The site on this bacterial PIN domain-containing protein posed a problem of mixed chemistry. Leucines, methionines and a tryptophan lay among acidic and basic side chains, so a binder had to cover nonpolar surface while accommodating charged groups that are costly to remove from water. All structures and binding outcomes described here came from computation, and none was measured.

The target sequence was: MKLLLDTHIILWALDDNPRLPLEARRFIMDEKNDIYYSTASVWETAIKYMSRPDKIWIGGSKLSELCRKMGYRMLPIEDRHVMALETLVCHNQDHNDPFDRMMIAQAKADGLKFVTHDYKISFYEEPCVLSV

The starting minibinder, of 66 residues, was: DREQEERDREAERRFARLIREAAREADRGRFFSGGESAFTLRIASLDDAEAKLFARVYFRYRLENA

Initially, binder F39, I43, A55 and F59 surrounded target M70, while binder Y58 and R62 engaged target D16. Each mutant was made from, and compared with, the best design available at that point, termed the template.

The predicted effect of F31R, A51S and K52A together was beneficial. In a binder loop, R31 replaced a phenyl contact with a salt bridge to target D15, a more natural pairing for a carboxylate. In helix 3, S51 added a hydrogen bond to the backbone of target K69, while A52 kept its backbone bond to that residue but lost contact with target M70 and G71. The new polar pairings plausibly contributed, although neither was tested alone. This mutant became the template.

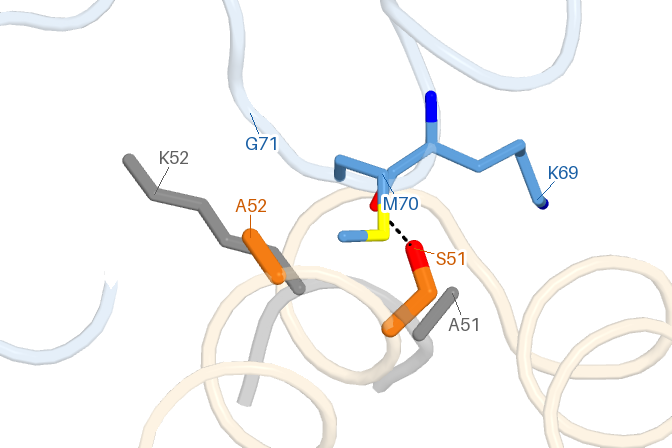
K52A and A51S beside target K69, M70 and G71, with old side chains in gray, new ones in orange and target residues in blue. Only one of the repeated predictions is pictured each time, with dashes for its possible hydrogen bonds; the description keeps to bonds found in a majority of the models.

According to the model, R7K with L63F probably left recognition of the target intact. K7, in helix 1, lost the arginine's salt bridge to target E31, and F63, in helix 3, covered target L22, R26 and M29 as leucine had. The bridge thus seemed dispensable, and the template was retained.

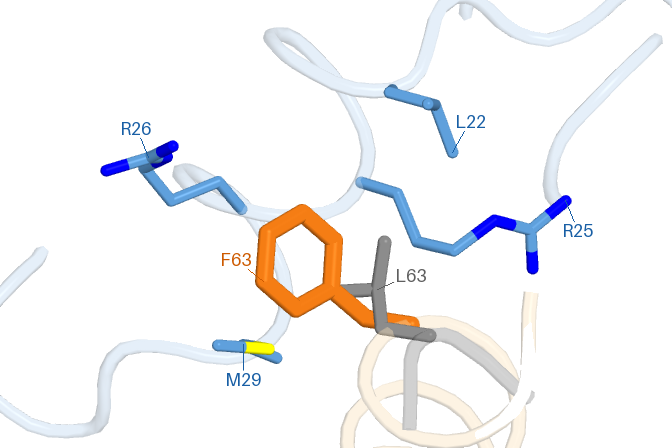
L63F among target L22, R25, R26 and M29.

Judged against the template, the S51W, R56I, L63D mutant had a far looser predicted hold and could not be placed reliably. Tryptophan removed the hydroxyl that had bonded to target K69, and isoleucine replaced an arginine lying against target M29 and E31. Aspartate would also have brought charge to target L22 and M29. Any of these helix 3 changes might have been responsible.

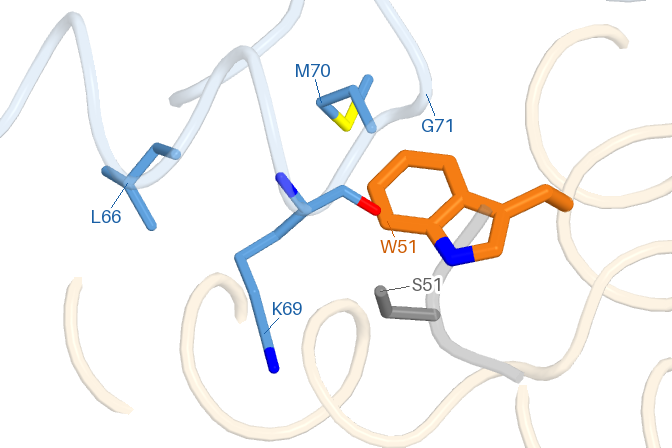
S51W superimposed on the template pose, near target L66, K69, M70 and G71.

Against the template, Q4E, I19V and S51A likely lost on predicted binding. E4, in helix 1, put a negative charge where neutral glutamine had touched target E31, and A51 gave up the hydrogen bond to the backbone of target K69. Binder position 19 had no lasting contact in either form. Repulsion and the missing bond may have outweighed a new contact between binder F59 and target M29.

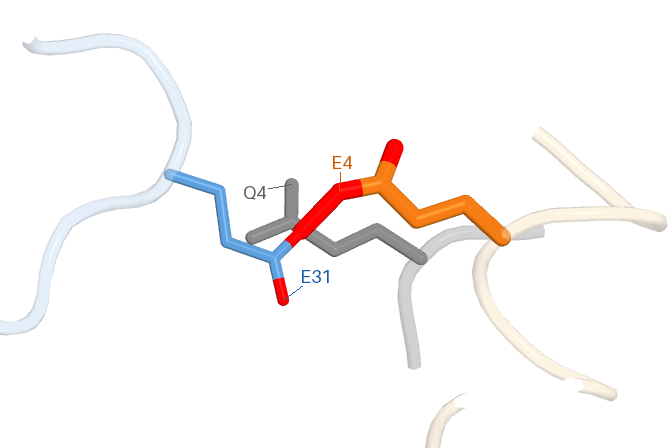
Q4E beside target E31, with the old binder superimposed on the new pose.

For I43L, Y58L and R60G, the computed verdict was strongly detrimental. In the template, I43 of helix 2 lay against target L66 and M70, while in helix 3, Y58 hydrogen-bonded to target D16 and R60 touched target M29. No dependable complex emerged, but leucine could not have supplied the tyrosine's bond, and glycine may have destabilized the helix.

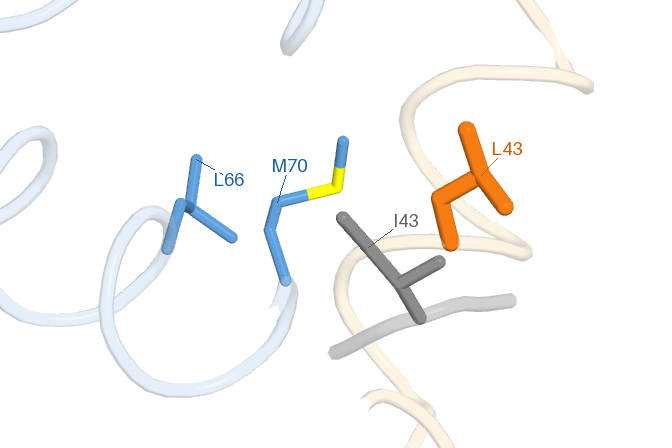
I43L superimposed on the template pose, beside target L66 and M70.

In the model, E36S, D48S and L63M probably preserved recognition, and the template stood. S36, in a loop, only grazed target W57, as glutamate had. S48, in helix 3, lost salt bridges to target R68 and K69, whereas M63 kept the leucine's contacts and reached target R25. Binder I43 shifted from target L66 to K69. Either the bridges mattered little or other changes offset their loss.

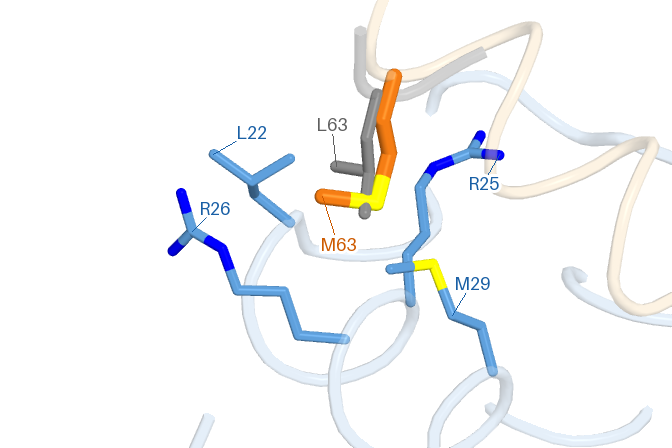
L63M among target L22, R25, R26 and M29.

With R31W and I43H, the modelled hold was much looser than the template's, and the binding geometry was uncertain. Tryptophan could not reproduce the salt bridge to target D15, and histidine put a polar ring where isoleucine had met target L66 and M70. Both were plausible liabilities.

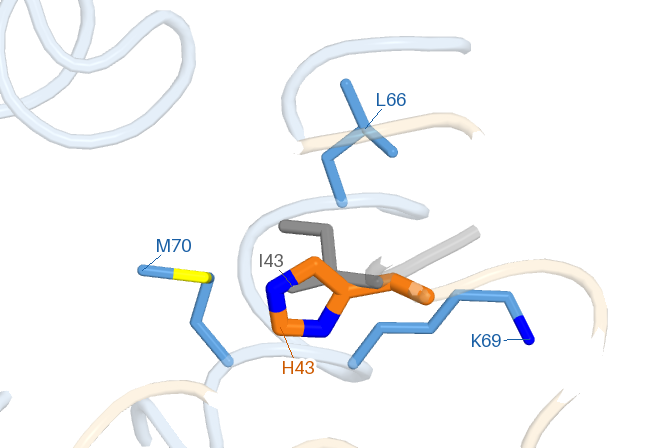
I43H near target L66, K69 and M70.

S37N with A52I likely fell short of the template in predicted binding. Loop residue N37 kept the serine's hydrogen bond to the backbone of target D15, and binder F59 gained contact with target R25. However, I52 touched target G71 while losing the backbone bond to target K69. Because both lysine and alanine had supported that bond, branching close to the backbone may have been the difficulty.

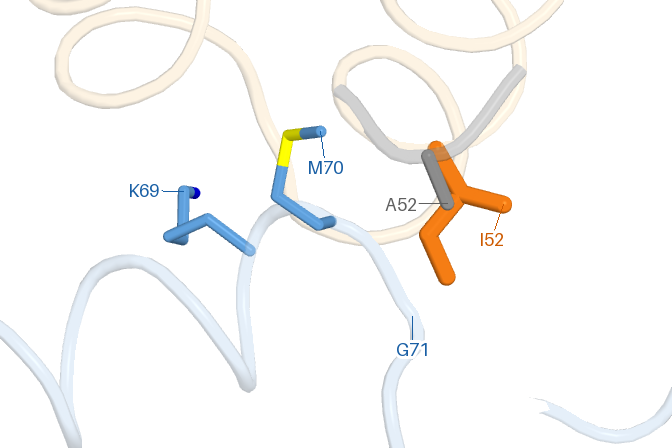
A52I beside target K69, M70 and G71.

L46Y with Y58R was assessed as highly detrimental to predicted binding, and gave no trustworthy arrangement. The backbone of loop residue L46 had bonded to target K69, and Y58 had both bonded to and rested against target D16. Arginine might have been expected to suit that aspartate, but its shape, or the larger residue in the loop, may have interfered.

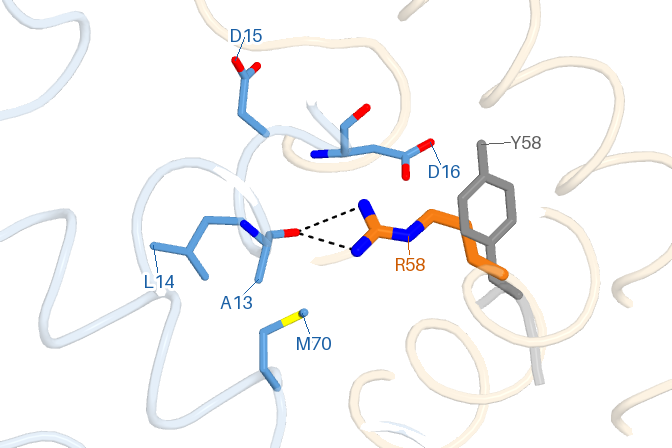
Y58R near target A13, L14, D15, D16 and M70.

The model indicated that F39N with D48I probably impaired recognition severely, leaving the binder's position unresolved. F39, in helix 2, had covered target L14, D16 and M70, a surface that a small amide would fill poorly. D48I removed the charge paired with target R68 and K69, but since serine had been tolerated there, suspicion fell more on F39N.

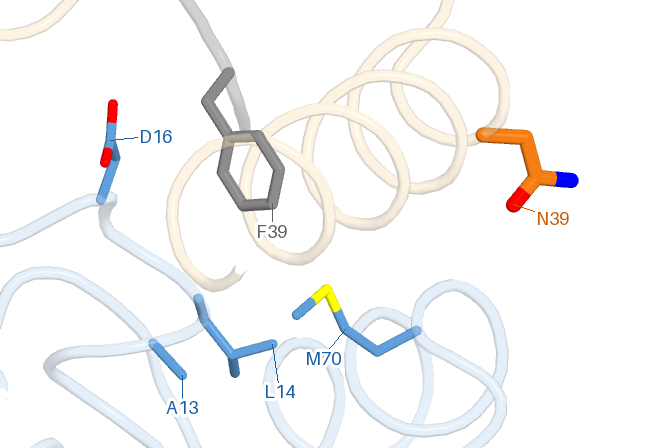
F39N superimposed on the template pose, near target A13, L14, D16 and M70.

Relative to the template, D48E, R56Y and R60L gave a far weaker predicted grip and no credible complex. E48 conserved the charge facing target R68 and K69. The other substitutions removed arginines that had lain over target M29, with R56 also reaching target E31. Losing flexible, basic side chains near that acid may have been costly.

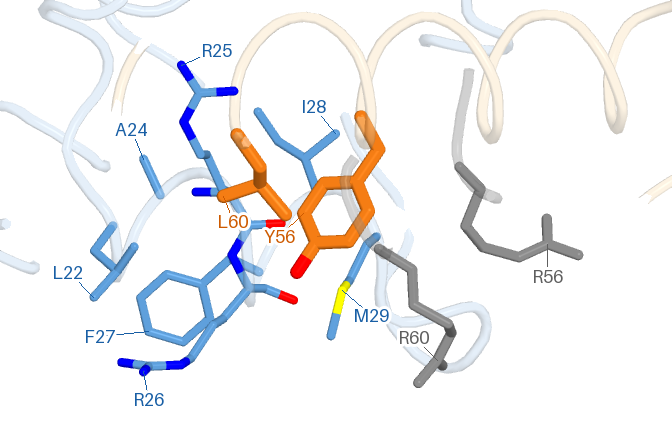
R56Y and R60L superimposed on the template pose, near target R25, R26, I28 and M29.

E36Y with L63V likely surpassed the template in predicted binding. Y36 rested against target W57, which glutamate had scarcely reached, and V63 touched target R25 as well as L22, R26 and M29. Binder R7 lost its salt bridge to target E31. Aromatic contact with the tryptophan was an attractive explanation, although valine's share could not be separated. Both substitutions were carried forward.

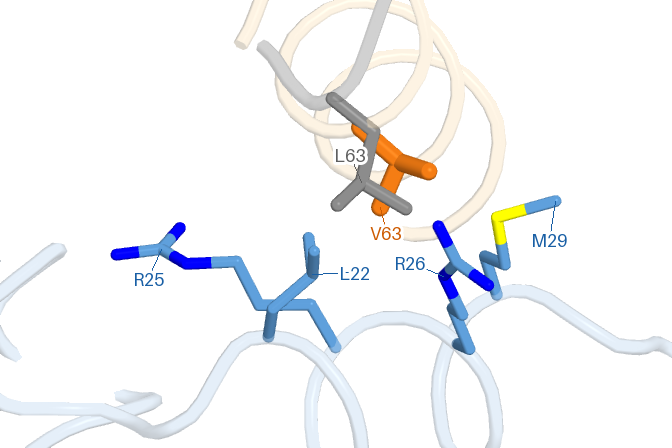
L63V among target L22, R25, R26 and M29.

The computed effect of D1S, I43V and D47P was inconsequential, and none was kept. The terminal S1 came just within reach of target E31, and loop residue P47 brushed target K69 as aspartate had. V43 stayed against target M70 while trading target L66 for K69, suggesting that a smaller β-branched residue fitted there.

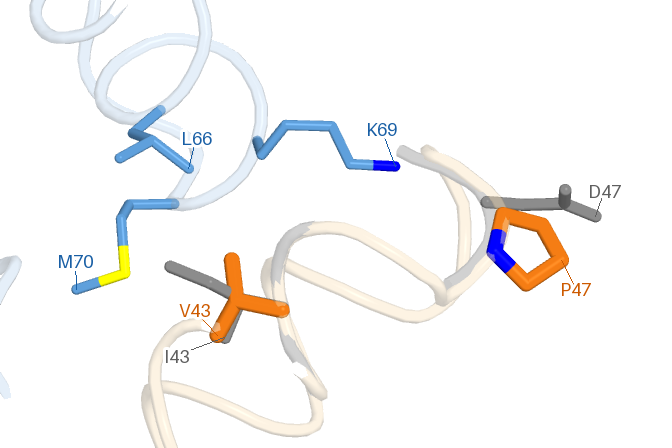
I43V and D47P near target L66, K69 and M70.

By the model's account, D1S, S37T and Y58H probably enhanced recognition. T37 kept the hydrogen bond to the backbone of target D15 and fitted more closely against that residue, while H58 preserved the tyrosine's bond and contact with target D16. Binder A26 newly met target D16, and binder R62 met target R25. Since S1 only skimmed target E31, a snugger fit around the aspartates seemed the likelier cause. This mutant became the template.

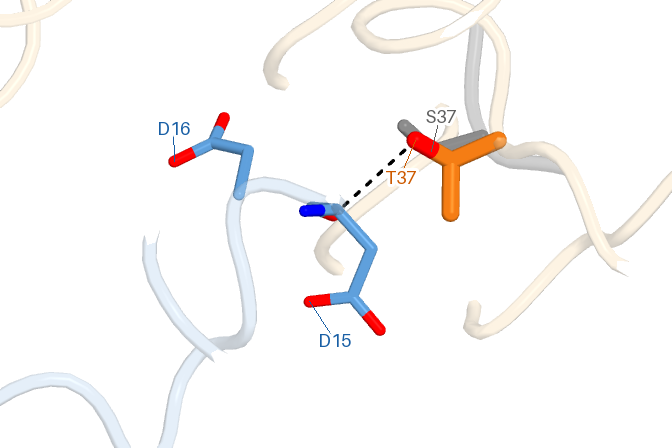
S37T beside target D15 and D16.

Compared with that template, the A26L, F39L, I43F mutant was predicted to hold far more loosely, with no well-defined placement. A26, in helix 1, had adjoined target D16, F39 had spanned target L14 to D16 and M70, and I43 had met target L66 and M70. Every replacement was nonpolar, implying that shape mattered as well as hydrophobicity.

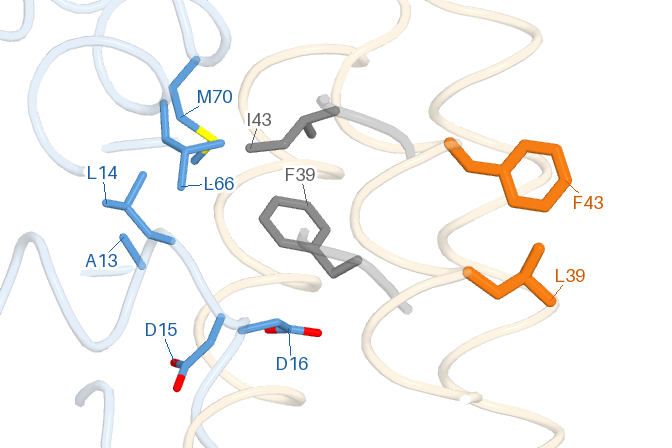
F39L and I43F superimposed on the template pose, near target L14, D16, L66 and M70.

F59N with R60K likely lost heavily to the template on predicted binding, and its orientation was indeterminate. F59, in helix 3, had nestled among target A13, L20, I28 and M70, nonpolar side chains offering an amide no partners. That mismatch seemed more serious than the conservative change to lysine beside target M29.

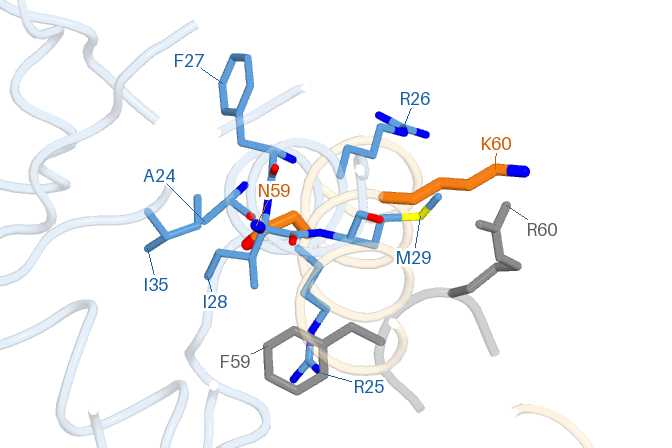
F59N and R60K superimposed on the template pose, near target R25, I28 and M29.

For D8E with R20E, the predicted verdict was neutral, and the template was unchanged. In helix 1, E8 remained an acid close to target E31, and position 20 had no persistent target contact before or after. Binder I43 gained contact with target K69 without evident benefit.

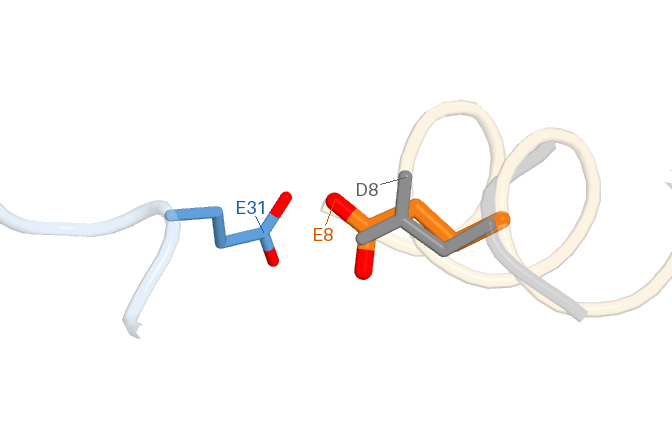
D8E beside target E31.

The best design overall carried D1S, F31R, E36Y, S37T, A51S, K52A, Y58H and L63V. It was predicted to bind far better than the starting design, through a confidently modelled interface.

Its sequence was: SREQEERDREAERRFARLIREAAREADRGRRFSGGYTAFTLRIASLDDAESALFARVHFRYRVENA

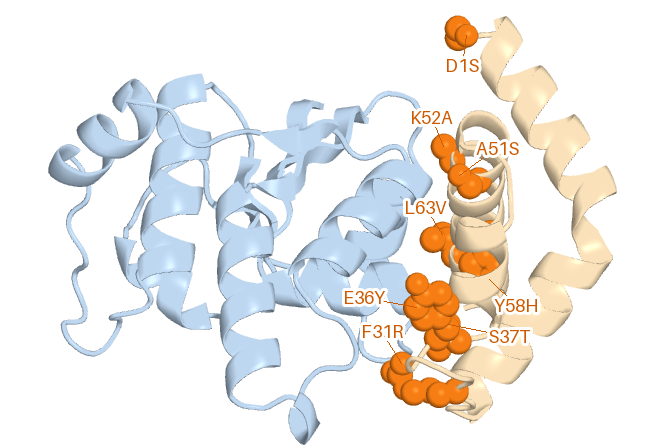
The final complex, with the target in pale blue, the binder in pale orange and side chains differing from the start as orange spheres.

Because substitutions were always made in groups, preferences at single positions remained inferences. The predictions favored a closely fitted nonpolar centre around target M70, with phenylalanine at binder positions 39 and 59 and isoleucine or valine at 43. Around it, they favored binder R31 and T37 at target D15, binder H58 and R62 at target D16, and the small binder residues S51 and A52 bonded to the backbone of target K69. At the margins, binder Y36 suited target W57, and binder position 63 accepted several nonpolar side chains. The predictions disfavored combinations that made the centre polar or substantially reshaped it, replaced binder R56 or R60, sacrificed hydrogen bonds to the target backbone, or added acids beside target M29 and E31.